Editing a nanobody against purine nucleoside phosphoramidase

The starting design is a 126-residue nanobody that meets its target, purine nucleoside phosphoramidase, through its CDR2 and CDR3 loops. All structures and binding changes here come from a model's assessment of each variant's interface, not from measurement.

Target sequence: MSSVFTQIINGKLPADIVHEDDQCIVIKDIHPQAPVHLLVIPRKPLLSLAEADDSDAALLGHLMLVARRVANDAGIGHGFRLIANNGAAAGQTVDHLHFHILGGRRYGEANL

Starting design: QVQLVESGGGLVQAGGSLRLSCAASGRTIKDYAMGWFRQAPGKEREIVGAIWRGGRSTYYADSVRGRVTISRDYAQNTVYLQMNSLKPEDTAVYYCAASDAALPREEFTPENFDYWGQGTQVTVSS

This is the structural model for those sequences.
């Protein structure tokens, strides 16, 4: 409710929205780390992936399928990374579950 | 900036069907959530249904669920409302509306849409 993502989801802050449905929104990252950098954000304000429970399985599955679709629509369907940063030590900066989609460049195993 | 023009209204017998069109210009409809609203005489403007951007995800009000379908054609920059099994209580002016804000389904209300067409009259006779 109080996160920047909650404000975007409720129309209180602007964002570059590329997808919306009943369960989630997909926006462009304002500080892209790749030529294509999208954020898949559930409307449900889960703090992180670690805070999800088994009843969230259908939501999480939906988010993965949305990620696939928007990656295809962005032209990176044959090569993208899907990243969930869980916790500050892993680089999570907003306390609202979100998945990064990164693509439009070549990645190697050394970039993990 | 987006301009919206509705068409396709008219007089129809109860049980009949009608398709409304909302032609958009100035901006592409892919940048907006698109909604259909209606206002019967003496009543407030109410949501009929909406389509979110980026897919085919739709919402329909309970009063019309199962009888209406929203679709869009990006090449024609047009949104449609197909109405079937029409009833006299569906008589209203129907408006097309657009919002460039993210909207959860609970926020499909007139105050959250910034761009409106002029409306088209639908009259359903018994």
């Amino acid at each position: 409710m109080s996160s920047v993502f909650t404000q975007i989801i409720n129309g209180k802050l602007p964002a570059d929205i590329v997808h919306e449905d009943d369960q989630c929104i997909v926006i462009k990252d304002i500080h892209p780390q790749a030529p294509v950098h999208l954020l898949v954000i559930p409307r449900k304000p889960l703090l992180s992936l670690a805070e999800a429970d088994d009843s969230d399985a259908a939501l999480l599955g939906h988010l993965m399928l949305v990620a696939r679709r928007v990656a295809n629509d962005a032209g990176i369907g044959h090569g993208f990374r899907l990243i969930a940063n869980n916790g500050a030590a892993a680089g999570q900066t907003v306390d609202h579950l979100h998945f990064h989609i990164l693509g439009g460049r070549r990645y190697g195993e050394a970039n993990l | 900036q987006v301009q919206l023009v509705e068409s396709g209204g008219g007089l129809v017998q109860a049980g009949g069907s009608l398709r409304l069109s909302c032609a958009a210009s100035g901006r592409t409809i892919k940048d907006y959530a698109m909604g259909w609203f209606r206002q019967a005489p003496g009543k407030e403007r109410e949501i009929v249904g909406a389509i979110w951007r980026g897919g085919r995800s739709t919402y329909y009000a309970d009063s019309v669920r199962g009888r209406v379908t929203i679709s869009r054609d990006y090449a024609q920059n047009t949104v449609y409302l197909q109405m079937n099994s029409l009833k006299p209580e569906d008589t209203a002016v129907y408006y097309c509306a657009a919002s460039d804000a993210a909207l959860p389904r609970e926020e499909f209300t007139p105050e959250n849409f910034d761009y409106w067409g002029q409306g088209t009259q639908v009259t359903v006779s018994s």

Residues are numbered sequentially along each chain, not by an antibody scheme. In the binder's CDR2, Trp52 lies across the target's acidic run of Glu20, Asp21 and Asp22, and Ser57 rests against Asp21. Binder Arg53 leans on target Ile17 and holds Glu20 through a salt bridge and a hydrogen bond between backbones. In CDR3, Ala102 sits against target Ile9 and pairs its backbone with that of Gly11. The backbone of binder Leu103 hydrogen-bonds to target Glu20 and Arg43, and binder Arg105 forms a salt bridge with Asp22. Every edit below is to the binder.

1. What do R53M and A101V together do to the starting design? Prediction: The pair is computed to be strongly unfavorable and is dropped. Arg53 had paired with target Glu20, while Ala101 only grazed Gly11, Ile17 and Glu20. The edited binder cannot be placed reliably. Methionine cannot form a salt bridge, which is a plausible cause, but the effects of the two edits cannot be separated.

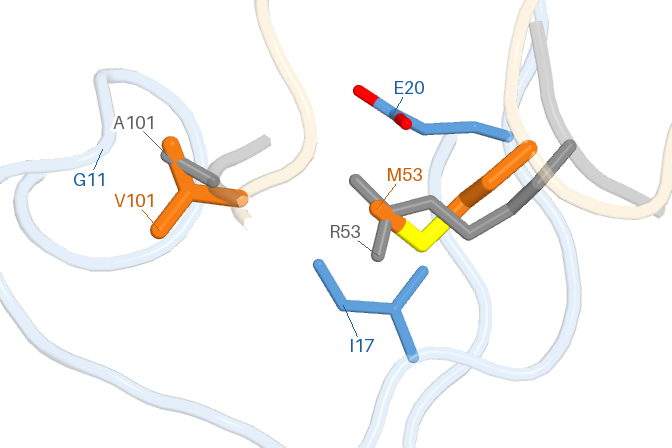
R53M and A101V overlaid on the earlier pose, with old side chains gray, new ones orange, and target Gly11, Ile17 and Glu20 blue. In every panel, a dashed line is a polar contact in that particular model; the text follows the consensus of the predictions, so the two can differ.

2. How does the starting design respond to L103Y? Prediction: This edit is expected to reduce affinity sharply, so leucine stays. Leu103 bonded to target Glu20 and Arg43 through its backbone. Tyrosine has the same backbone groups, yet no dependable binding arrangement emerges. Its larger, stiffer side chain may keep CDR3 from seating.

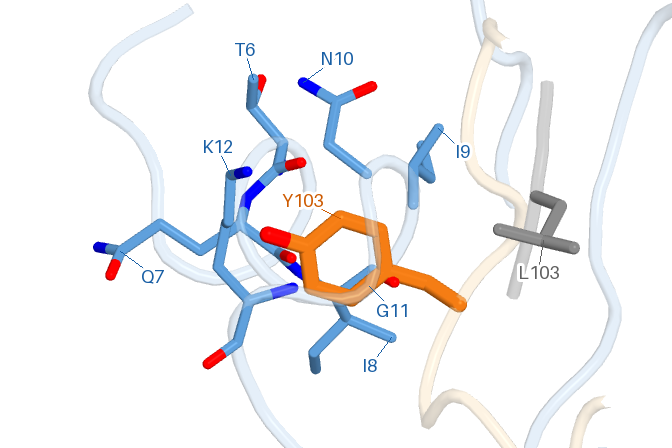
L103Y overlaid on the earlier pose, beside target Thr6 through Lys12.

3. What follows from R105K, which exchanges one positive side chain for another? Prediction: The exchange is computed to be unfavorable, and the starting design remains the best design so far. Arg105 made a salt bridge with target Asp22, and with lysine the binder's placement becomes uncertain. In this setting, arginine's longer reach and broader charged group may matter.

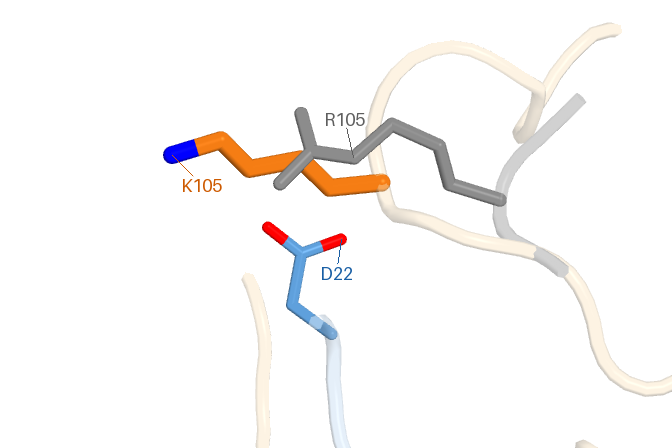
R105K with target Asp22.

4. Where does L103F leave the design? Prediction: A large reduction in affinity is expected, and the edit is set aside. Leu103's backbone bonds to target Glu20 and Arg43 give way to an unresolved complex. Phenylalanine lacks tyrosine's hydroxyl and fares similarly, which points to the aromatic ring as their shared difficulty.

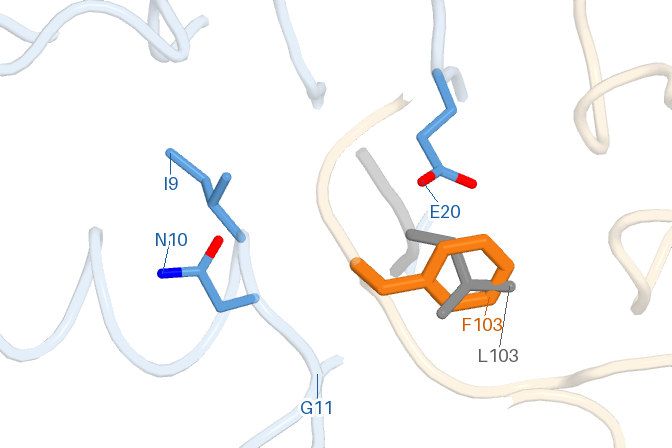
L103F overlaid on the earlier pose, near target Ile9, Asn10, Gly11 and Glu20.

5. What happens when A102S and R105K are made together? Prediction: The combination is computed to be favorable and becomes the best design so far. Ser102 stays against target Ile9, shifts its backbone pairing from Gly11 to Ile9, and adds hydrogen bonds to Glu20 and Arg43. Lys105 keeps the salt bridge to target Asp22 and adds packing and a backbone hydrogen bond there. Elsewhere, binder Arg53 engages Glu20 more closely, Leu103 loses its bond to Glu20, and Arg56 lies near the like charge of target Arg69. Since this design differs from design 3 only by A102S, serine appears to drive the gain, probably because its small hydroxyl suits the charged groups nearby.

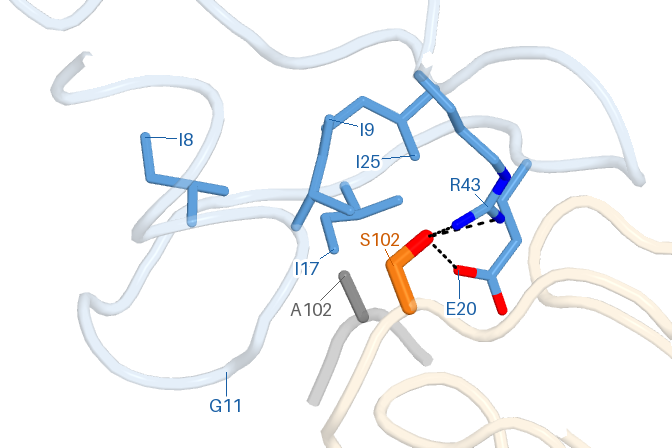
A102S among target residues including Ile9, Gly11, Glu20 and Arg43.

6. With Ser102 and Lys105 carried forward, what is the effect of R53E? Prediction: Reversing the charge is expected to reduce affinity greatly, and arginine is retained. Arg53 held target Glu20 through packing, backbone hydrogen bonds and a salt bridge, whereas the glutamate version finds no clear position. Repulsion from Glu20 is a likely contributor, and design 1 is also consistent with a need for positive charge here.

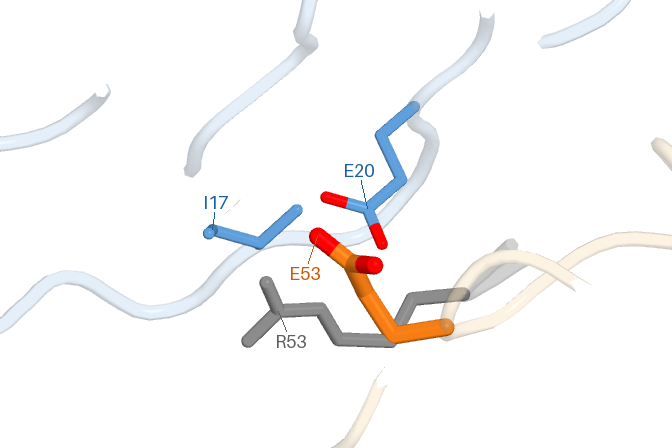
R53E overlaid on the earlier pose, with target Ile17 and Glu20.

7. How does R56I in CDR2 compare with the best design so far? Prediction: The edit is computed to be roughly neutral and is not kept. Arg56 formed a salt bridge with Asp73 on a target helix, but also lay against the positively charged Arg69. Isoleucine only brushes Arg69. Losing an attraction and a repulsion together may leave the balance unchanged.

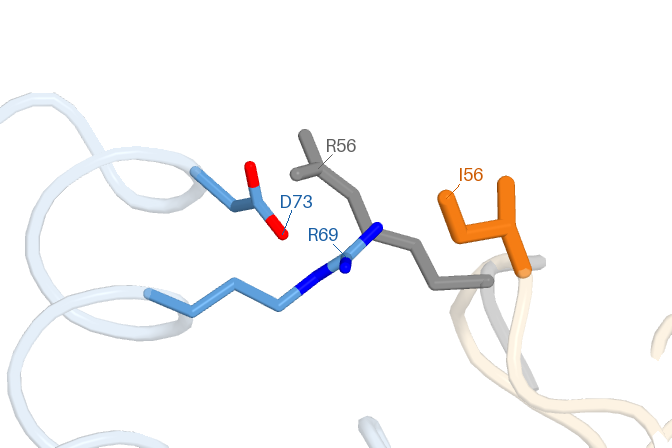
R56I with target Arg69 and Asp73.

8. What does S57G do at the neighboring position? Prediction: Glycine is expected to reduce affinity, so serine stays. Ser57 rested against target Asp21, while Gly57 makes no lasting contact. The cost may come from that missing packing, from the extra flexibility glycine gives a loop, or from both.

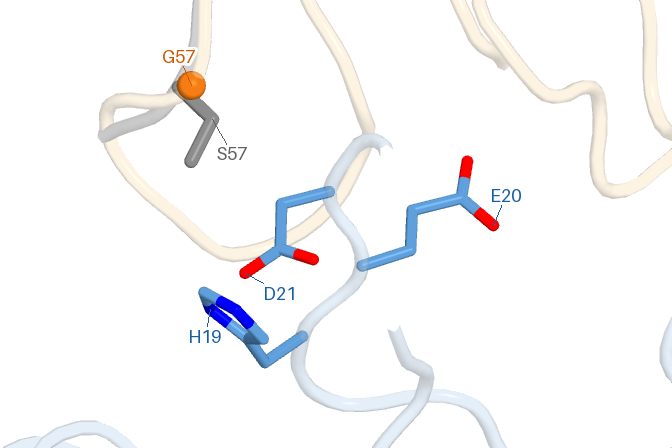
S57G beside target His19, Glu20 and Asp21.

9. What comes of placing opposite charges in CDR3 with S102K and L103D? Prediction: This design is computed to be highly unfavorable, and neither edit is kept. Ser102 had hydrogen-bonded to target Ile9, Glu20 and Arg43, and Leu103 lightly touched Arg43. The new complex is too uncertain to read. Lysine may be too long for serine's place and aspartate may disturb the loop, but this design cannot apportion the loss.

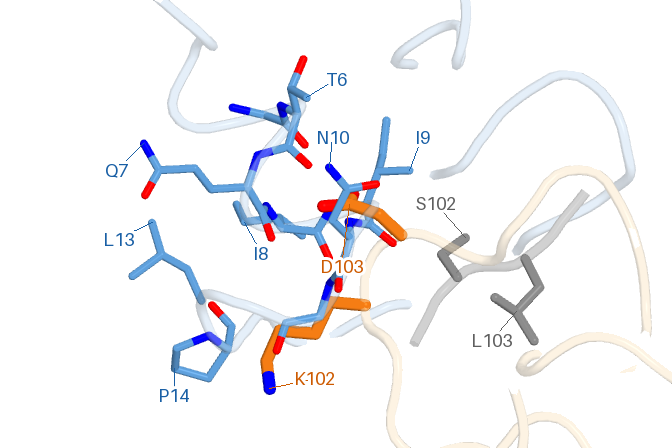
S102K and L103D overlaid on the earlier pose, near target Phe5 through Gly11, Leu13 and Pro14.

10. How does W52H, a change of aromatic ring, affect binding? Prediction: It is expected to reduce affinity substantially, and tryptophan remains. Trp52 spanned target Glu20, Asp21 and Asp22, but with histidine the binder has no well-defined seat. The smaller, more polar ring probably cannot cover this stretch as tryptophan's broad face does.

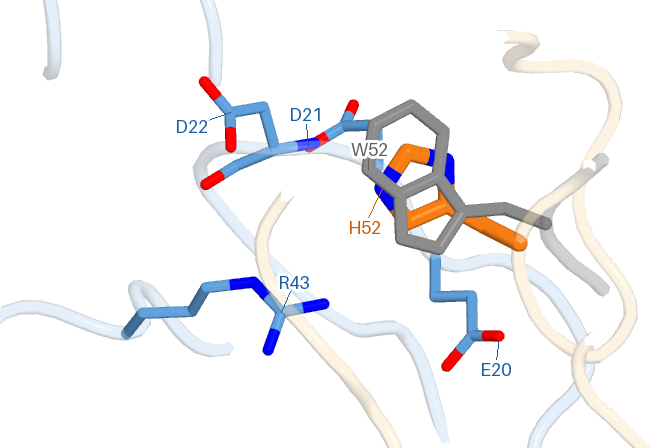
W52H overlaid on the earlier pose, with target Glu20, Asp21, Asp22 and Arg43.

11. What does L103D do on its own? Prediction: Aspartate is computed to be strongly unfavorable and is discarded, so this edit could by itself account for design 9. Leu103 only skimmed target Arg43, and the variant gives no trustworthy complex. So light a contact does not explain the loss. With aromatic and acidic replacements all faring poorly, leucine may be helping to shape CDR3.

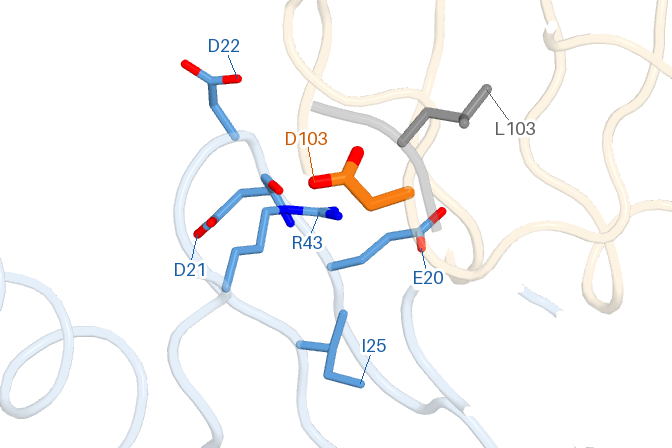
L103D overlaid on the earlier pose, near target Glu20 through Asp22, Ile25 and Arg43.

12. What is the result of P104V, one step along CDR3? Prediction: Affinity is expected to stay about the same, and proline is kept. Valine rests on target Arg43 as proline did. Binder Ser102 gains a hydrogen bond to the backbone of target Ile9 and loses its own backbone bond to Arg43. A compact nonpolar side chain seems sufficient here, with or without proline's ring.

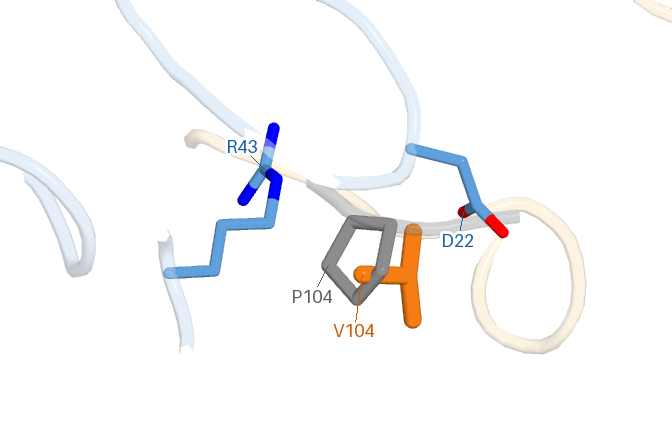
P104V with target Asp22 and Arg43.

13. How does the design fare with S102F? Prediction: The edit is computed to be unfavorable, so Ser102 stays. Serine lay against target Ile9 while bonding to Glu20 and Arg43, and the phenylalanine version cannot be positioned with confidence. A nonpolar ring might suit Ile9, but it has no hydroxyl for the charged pair and probably crowds the site.

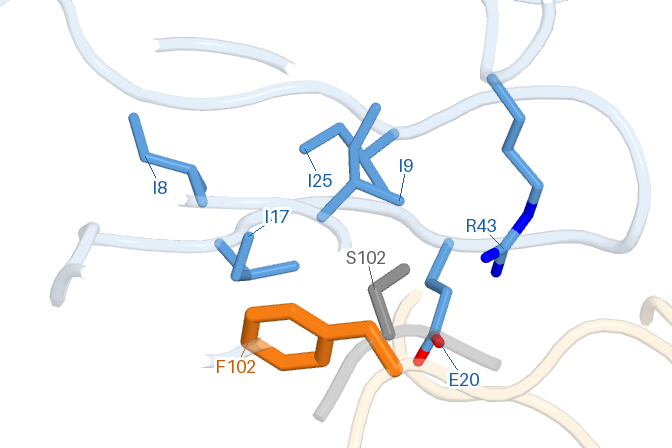
S102F among target Ile8, Ile9, Ile17, Glu20, Ile25 and Arg43.

14. What does the charge reversal D100K do? Prediction: It is expected to enhance affinity greatly, giving a new best design so far. Asp100 had no persistent contact with the target, and Lys100 only grazes Gly11, so direct contacts do not explain the gain. One possibility is that trading negative charge for positive suits this acidic site at a distance. Another is a change in the loop's preferred shape.

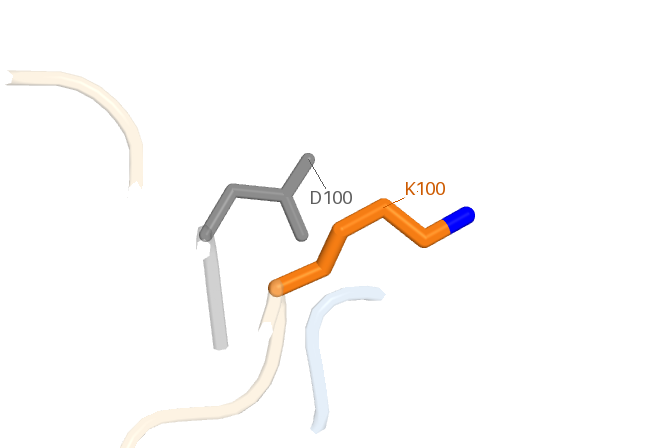
D100K, with no target residue close enough to be drawn.

15. With Lys100 in place, what follows from S102A, a return to the starting residue? Prediction: The reversion is computed to be unfavorable and is not adopted. Alanine preserves the packing on target Ile9 and the backbone bonds to Ile9 and Arg43, but loses serine's side-chain hydrogen bond to Arg43. A new backbone bond from binder Leu103 to Arg43 apparently does not compensate. This comparison isolates the hydroxyl and supports the reading of design 5.

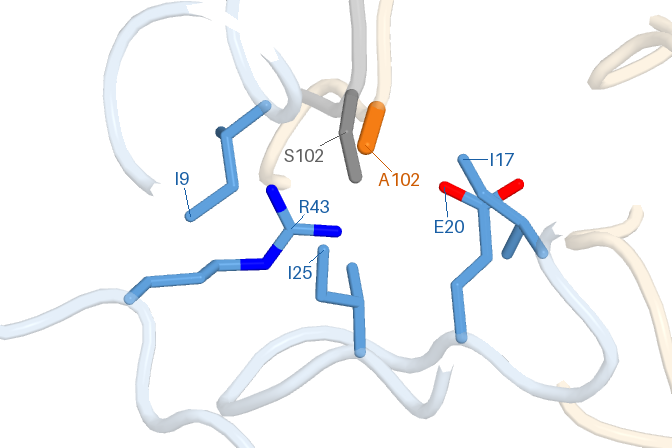
S102A with target Ile9, Ile17, Glu20, Ile25 and Arg43.

16. What is the effect of G54D in CDR2? Prediction: A steep reduction in affinity is expected, so glycine is retained. Gly54 made only glancing contact with Val18 and His19 on a target strand, and the aspartate version has no reliable placement. A side chain here may crowd that strand, strain the loop or bring negative charge too near target Glu20.

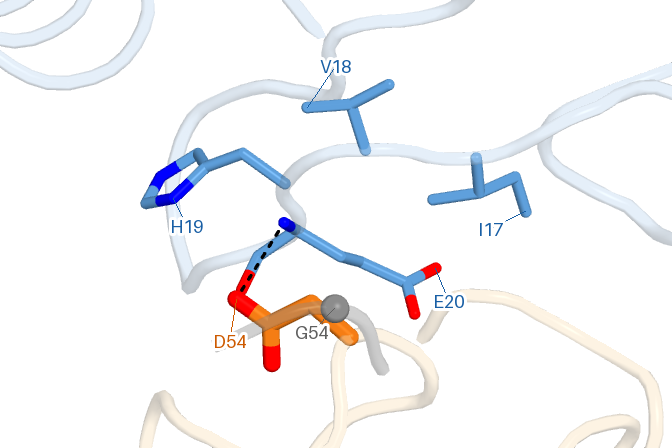
G54D beside target Ile17, Val18, His19 and Glu20.

17. What do W52H and P104E do in combination? Prediction: Together they are computed to be very unfavorable, and both are dropped. Trp52 had covered target Glu20 through Asp22 and Pro104 had rested on Arg43, but the new contacts cannot be established. W52H was already damaging in design 10 and may be enough to explain this result. Whether glutamate alone would suit Arg43 remains open.

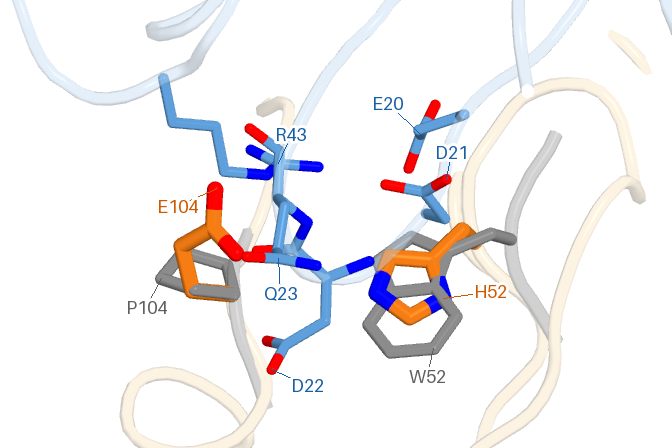
W52H and P104E overlaid on the earlier pose, with target Glu20 through Gln23 and Arg43.

18. How does S99A, near the start of CDR3, change the design? Prediction: The edit is expected to enhance affinity and is carried forward. Neither serine nor alanine keeps in contact with the target, although the backbone of binder Leu103 gains a hydrogen bond to target Arg43. The benefit is presumably indirect, perhaps through the way the loop settles.

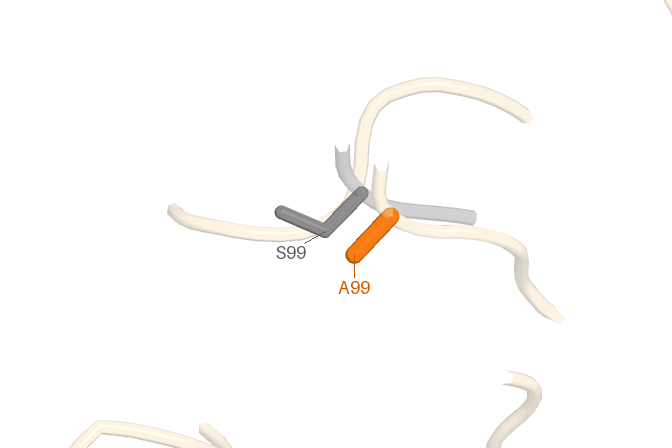
S99A, with no target residue near enough to appear.

The best design overall is design 18, which carries S99A, D100K, A102S and R105K. It is computed to be far more favorable than the starting design, and its interface is predicted with confidence.

Final design: QVQLVESGGGLVQAGGSLRLSCAASGRTIKDYAMGWFRQAPGKEREIVGAIWRGGRSTYYADSVRGRVTISRDYAQNTVYLQMNSLKPEDTAVYYCAAAKASLPKEEFTPENFDYWGQGTQVTVSS

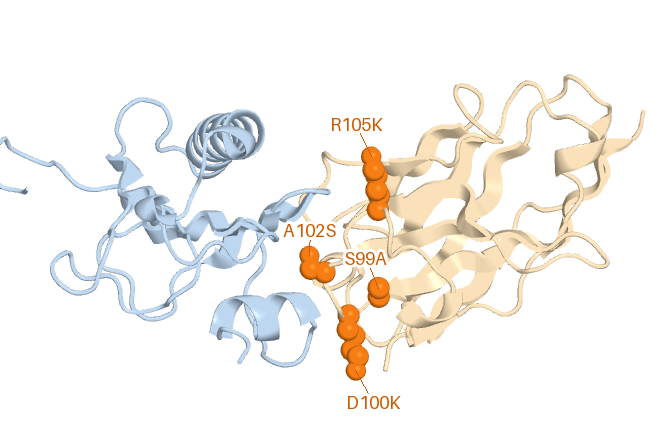
The whole final complex, with the target pale blue, the binder pale orange and the side chains that differ from the start as orange spheres.

The predictions favor a binder that covers the target's acidic Glu20, Asp21 and Asp22 while also reaching Ile9 and Arg43. In CDR2, that means a broad tryptophan ring at 52, a positive arginine at 53 facing Glu20, glycine at 54 and serine at 57 against Asp21. In CDR3, they favor serine's small hydroxyl at 102 for Glu20 and Arg43, leucine at 103, and a positive side chain at 105 for Asp22, though lysine has not been shown to improve on arginine. Alanine at 99 and lysine at 100 are favored despite little or no direct contact. Position 56 tolerates isoleucine, and 104 accepts proline or valine.

The predictions argue against acidic side chains at binder positions 53, 54, 100 and 103, aromatic rings at 102 and 103, histidine at 52 and glycine at 57. They also suggest care with lightly contacting residues such as Gly54 and Leu103, where a single edit can carry a large computed cost.